Scientist: The target is a DUF1273 family protein from Eubacteriales: MQTKTCCVTGHRNISDQQLPLVKQQLQEAVQQAIADGYTRFLSGFANGADLIFAAVVADAKAQNPELLLEAAIPYEGRLNSKHADFYPLLQTCDSVYVACEQYVSSCFMKRNRYMVEASQRIIAVYDGRKSGGTFHTIRYAHKLEREIQFIRI

The starting nanobody is: EVQLVESGGGLVQAGGSLRLSCAASGFTDSIRIVDWYRQAPGKQRVVVASINTEGYTHYSNSVKGRFTISRDNAKNTVYLQMNSLKPEDTAVYYCAAWALTPGGTFLVRYWGQGTQVTVSS

Structure prediction before any mutation:
Amino acid sequence: MQTKTCCVTGHRNISDQQLPLVKQQLQEAVQQAIADGYTRFLSGFANGADLIFAAVVADAKAQNPELLLEAAIPYEGRLNSKHADFYPLLQTCDSVYVACEQYVSSCFMKRNRYMVEASQRIIAVYDGRKSGGTFHTIRYAHKLEREIQFIRI
Amino acid sequence: EVQLVESGGGLVQAGGSLRLSCAASGFTDSIRIVDWYRQAPGKQRVVVASINTEGYTHYSNSVKGRFTISRDNAKNTVYLQMNSLKPEDTAVYYCAAWALTPGGTFLVRYWGQGTQVTVSS
């Protein structure tokens, strides 16, 4: 439709052994998206895949100032993060979406659907499990016929 | 809209202290995160401290233990107490805020004008 938009979905727990490979593959996927004309990148800012993706995009923005990073936060309370990378990476964002004022169980789904609906390409850091937020986000992306690129872990 | 005005900068000897203030006005109830940034000559602007609505703080490694961010909600003011100052702390210090838009679904960033801190050896 308008701005070519890419988002990430993926697991929060990535083993120390897999971390360097996941970072390398996210770097490659972001560079391919840039080459394919993608300029807007969405991250849910959760631990694991989301923050690694945000860091990769933040680094790319230094060399590609037209790139936009957006955080998609499920509810306001998540802005009270204790994660060391959260605030430094939030500072690199051009926009921050907040799905809910207060926690309700559907906030995570609402945030995930916003990201998929806004995006033409989904990068999924995924181990193949048939449950959890990443699985359900992938199913929604399929339903909306979005392009999905997998990073298997 | 939110407006941010910094004050309290100046010249200080190494080992000394300064307290910076960031006074917020306008739609201040929308503010969710306040940051202090600094920009040294020839360097990029970097964050040094952050505080959220519950008072939880975060510091960069270069200032941890020496700088303290705090807030006074009654005055809509956030402070940066800078102790044990070093010549390396010389920079323009900026206050920034993430504030909710009307409608409550996005945060936008507001910046102050900056205040100069110079630490002499």

How does it sit?

Colleague: Numbering each chain sequentially, the binder's CDR3 pairs backbones with the target strand at V96 and V98. CDR2 meets target N80 and Y87, the framework touches target Q91, and CDR1's R32 forms a salt bridge with target E76. All structures and binding effects here are computed and untested by experiment.

Scientist: What about F to H at position 106, in the binder's CDR3?

Colleague: Predicted binding is about the same, so the baseline stays. Histidine keeps phenylalanine's contact with target Y97 and adds V96, without evident benefit.

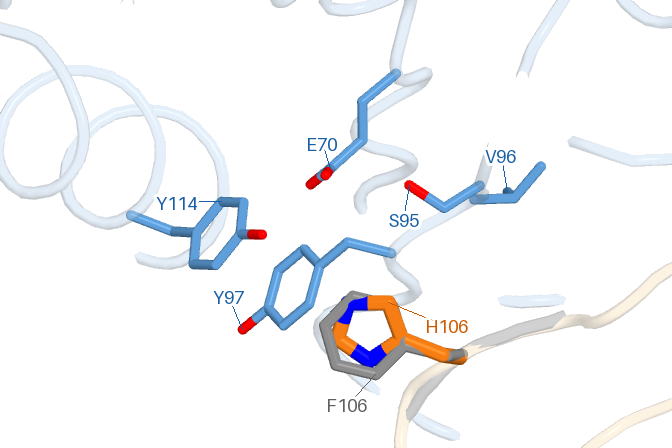
F to H at position 106 near target V96, Y97 and Y114, with the old side chain gray, the new orange and target residues blue. Throughout, dashed lines are the polar contacts of just the one model drawn; the discussion ignores those that don't recur across predictions.

Scientist: And that change together with N to T at position 52 and Y to T at position 56, both in CDR2?

Colleague: Predicted binding is stronger, and all three enter the baseline. T52 keeps a hydrogen bond to target N80 and rests against Y87 instead of bonding to it. Position 56 leaves target K82 to hydrogen-bond with N80, as binder E54 now does, while H106 bonds to target Y114. The polar network around N80 may help, but no single change can be credited.

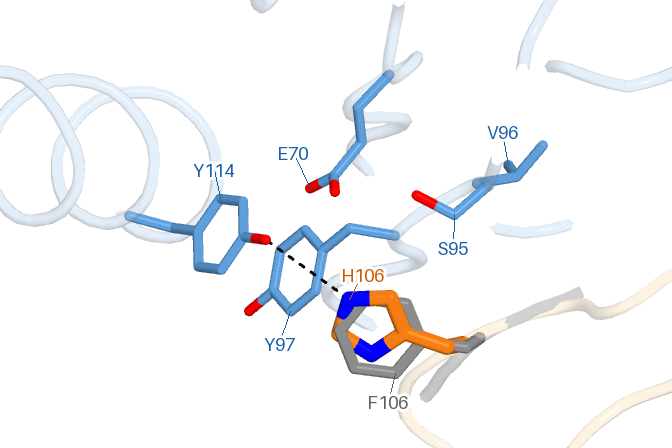
F to H at position 106, with target V96, Y97 and Y114.

Scientist: What does R to Y at position 32 do?

Colleague: This variant is predicted to bind far worse, so R32 stays. Tyrosine still touches target E76 and L79, but a neutral hydrogen bond replaces the salt bridge. The acidic E76 probably favors a positive partner.

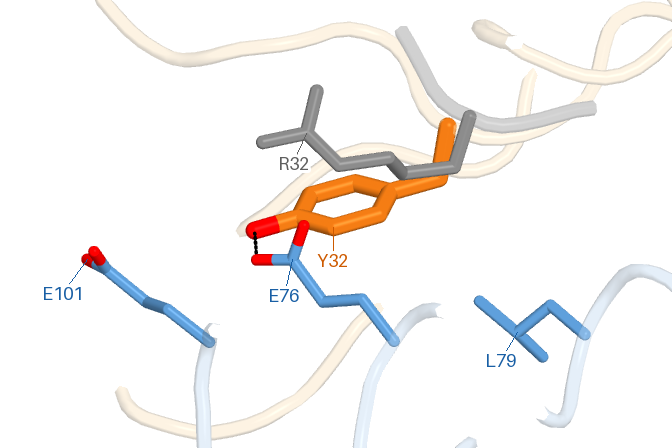
R to Y at position 32, with target E76 and L79.

Scientist: Take T back to N at position 52, with T to R at position 105 in CDR3.

Colleague: Predicted binding is much weaker, and neither is kept. N52 lacks threonine's packing against target Y87, and binder T56 loses target N80. R105 preserves the contacts with target Y97 and V98, so suspicion falls on CDR2.

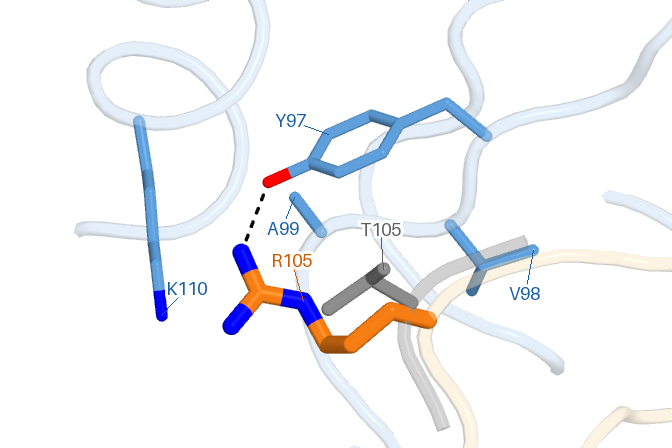
T to R at position 105, with target Y97 and V98.

Scientist: How about E to D at position 54 and R to L at position 109 in CDR3?

Colleague: The pair is predicted to bind much worse and is dropped. The shorter aspartate touches target N80 without hydrogen-bonding, and binder T56 loses N80 altogether. Leucine cannot replace arginine's hydrogen bond to the target's Q91 backbone. Either change could be responsible.

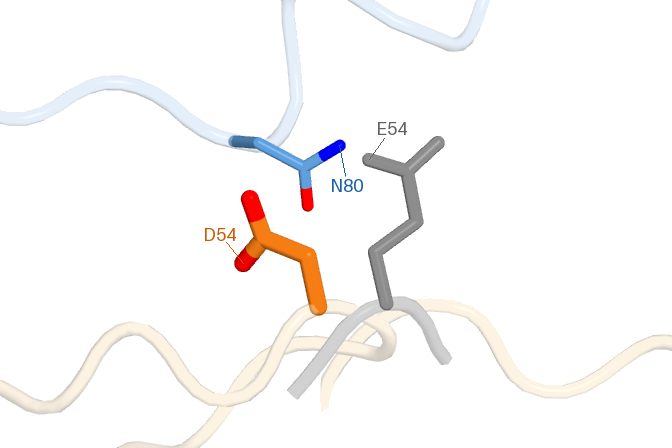
E to D at position 54, with target N80.

Scientist: And H to W at position 58 in CDR2, with R to K at position 109?

Colleague: Predicted binding is stronger, so both carry forward. Tryptophan lies against target Y87 and P88, as histidine does, and adds a hydrogen bond to the A84 backbone. Lysine, like arginine, bonds to target Q91. The larger ring may cover this patch better, though the changes are not separated.

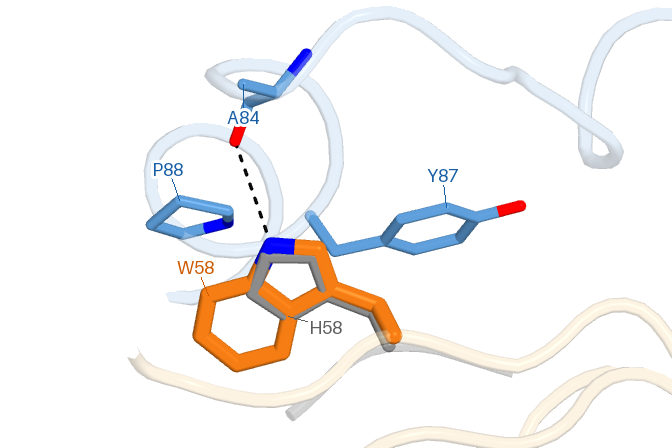
H to W at position 58, with target A84, Y87 and P88.

Scientist: What happens with L to Y at position 100, in CDR3?

Colleague: It is predicted to bind better and becomes the baseline. Leucine only grazes target E76, whereas tyrosine hydrogen-bonds to it and sits against both E76 and V98. A ring tipped with a hydroxyl seems to suit this partly charged, partly nonpolar spot.

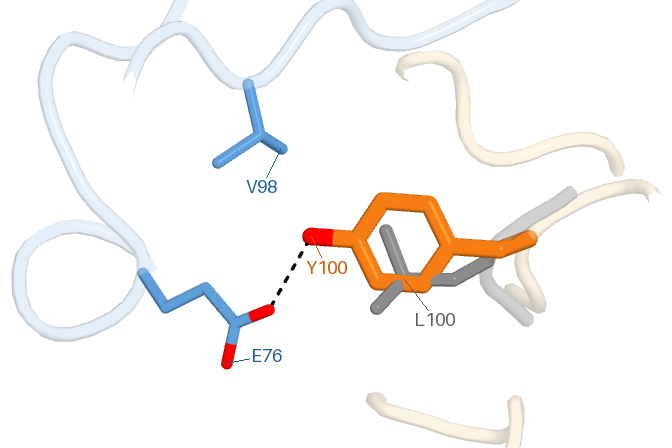
L to Y at position 100, with target E76 and V98.

Scientist: On this baseline, what about R to Y at position 32?

Colleague: Predicted binding is again far weaker, and arginine remains. The salt bridge to target E76 becomes a hydrogen bond, and binder S50 and T56 lose packing against target Y87 and N80, respectively. Binder Y100 apparently cannot make up for the missing charge.

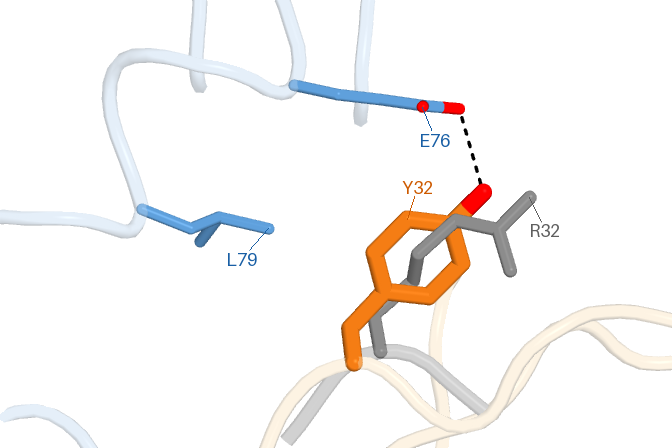
R to Y at position 32, beside target E76 and L79.

Scientist: And W to Y at position 58?

Colleague: Predicted binding hardly moves, so W58 stays. Tyrosine loses the bond to target A84 but still covers Y87 and P88, suggesting that aromatic packing matters more than that bond.

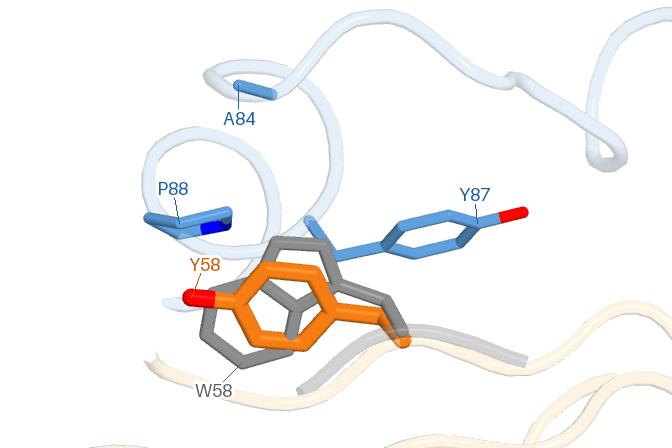
W to Y at position 58, with target A84, Y87 and P88.

Scientist: Consider I to F at position 33 in CDR1, with L to D at position 107 in CDR3.

Colleague: This variant is predicted to bind far worse and is set aside. F33 keeps target L79 and adds L90. D107 retains the backbone pairing with target V96 but loses L79 and V98. Binder W98 also loses some packing, and Y100 its bond to target E76. A charge among nonpolar residues is probably costly, although the bulkier F33 may contribute.

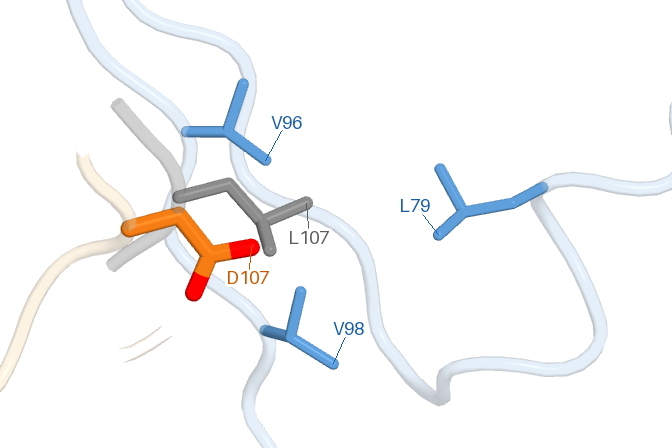
L to D at position 107, with target L79, V96 and V98.

Scientist: What about T to R at position 105 alone?

Colleague: Predicted binding is essentially unchanged, and T105 remains. Arginine keeps the backbone pairing with target V98 and adds a salt bridge to E101; the contacts don't explain why that brings no gain. This further implicates N52 in the earlier pair, though the baseline differs.

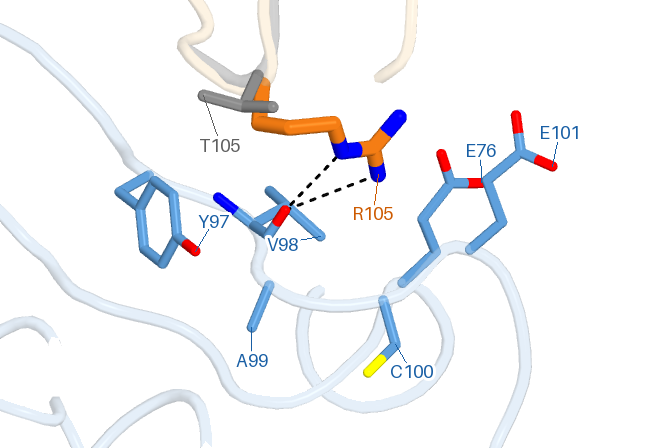
T to R at position 105, with target Y97, V98 and E101.

Scientist: Suppose we combine R to L at position 32, E to F at position 54 and T to R at position 56?

Colleague: Predicted binding is weaker, so none is kept. L32 touches target E76 and L79 without a salt bridge. F54 and R56 give up their hydrogen bonds to target N80, with F54 reaching E76 and G77, and R56 reaching K82 and the S81 backbone. These new contacts apparently fail to repay the losses.

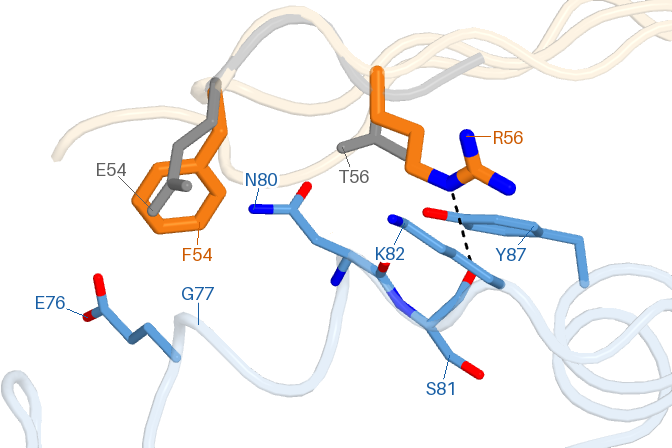
T to R at position 56 and E to F at position 54, with target E76, G77, N80, S81 and K82.

Scientist: And E to Q at position 54?

Colleague: The prediction is about level, leaving E54 in place. Glutamine has similar reach and keeps the hydrogen bond to target N80, so negative charge seems dispensable here.

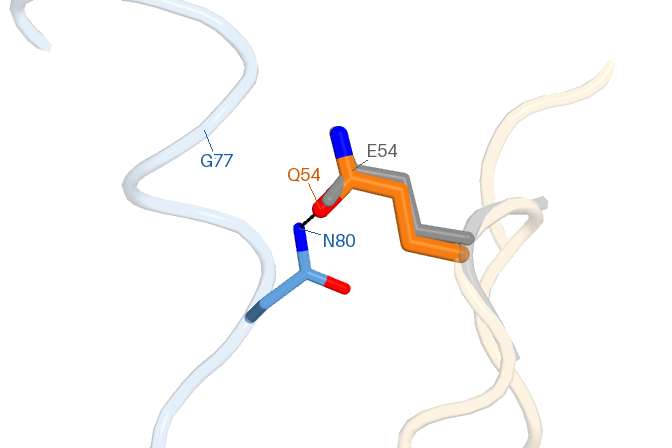
E to Q at position 54, with target G77 and N80.

Scientist: Within CDR3, what about W to N at position 98, T to I at position 105 and K to T at position 109?

Colleague: Predicted binding is far weaker, and the baseline holds. Tryptophan spans target L90 and C93 through V96, while asparagine makes no lasting contact. I105 preserves the strand contacts, and T109 loses only a glancing touch on target Q91. Removing the large ring is the likeliest cause, though it is not isolated.

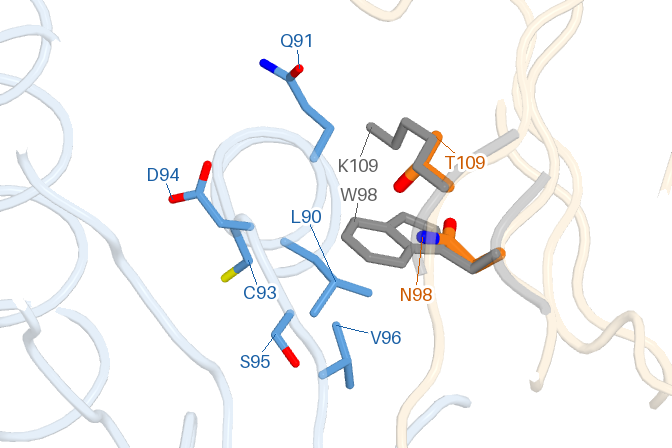
W to N at position 98 and K to T at position 109, with target L90, Q91 and C93 through V96.

Scientist: And T to V at position 52, with L to I at position 107?

Colleague: The variant is predicted to bind worse and is not adopted. Valine touches target L79 and Y87 but has no hydroxyl to bond with N80. Isoleucine keeps the backbone pairing yet loses packing against target L79 and V96. Either the missing hydroxyl or the altered branching could matter.

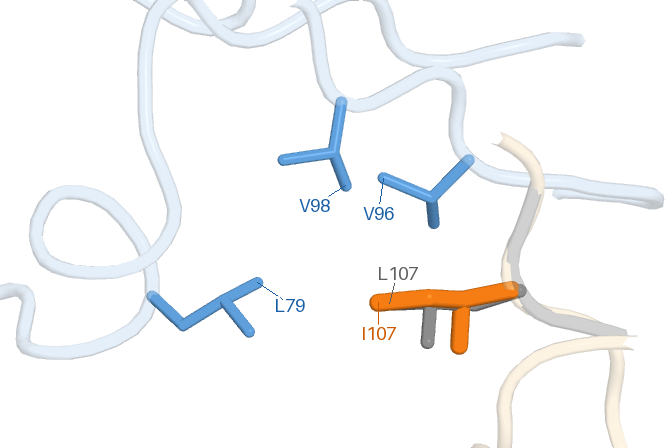
L to I at position 107, with target L79, V96 and V98.

Scientist: Which design comes out best?

Colleague: The one carrying T52, T56, W58, Y100, H106 and K109. It is predicted to bind far better than the start, with a confidently modeled interface: EVQLVESGGGLVQAGGSLRLSCAASGFTDSIRIVDWYRQAPGKQRVVVASITTEGTTWYSNSVKGRFTISRDNAKNTVYLQMNSLKPEDTAVYYCAAWAYTPGGTHLVKYWGQGTQVTVSS

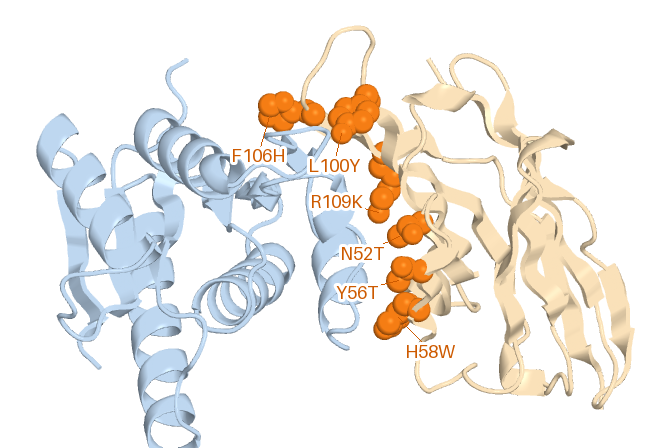
The final complex, with the target pale blue, the binder pale orange and side chains that differ from the start as orange spheres.

Scientist: So what does this target want from a binder?

Colleague: The predictions favor a CDR3 paired with the target strand through the backbone at 105 and 107, with a broad ring at 98 and leucine at 107 covering nonpolar surface. Target E76 is best met by positive R32 and hydrogen-bonding Y100. Around target N80, they favor threonines at 52 and 56 and a long polar side chain at 54, with a large aromatic at 58 over target Y87 and P88.

There is room for glutamine at 54, tyrosine at 58 or arginine at 105. The predictions argue against removing the charge at 32 and, less certainly because those changes come in combinations, against shrinking 98, shortening 54, replacing T52, or putting charge or different branching at 107.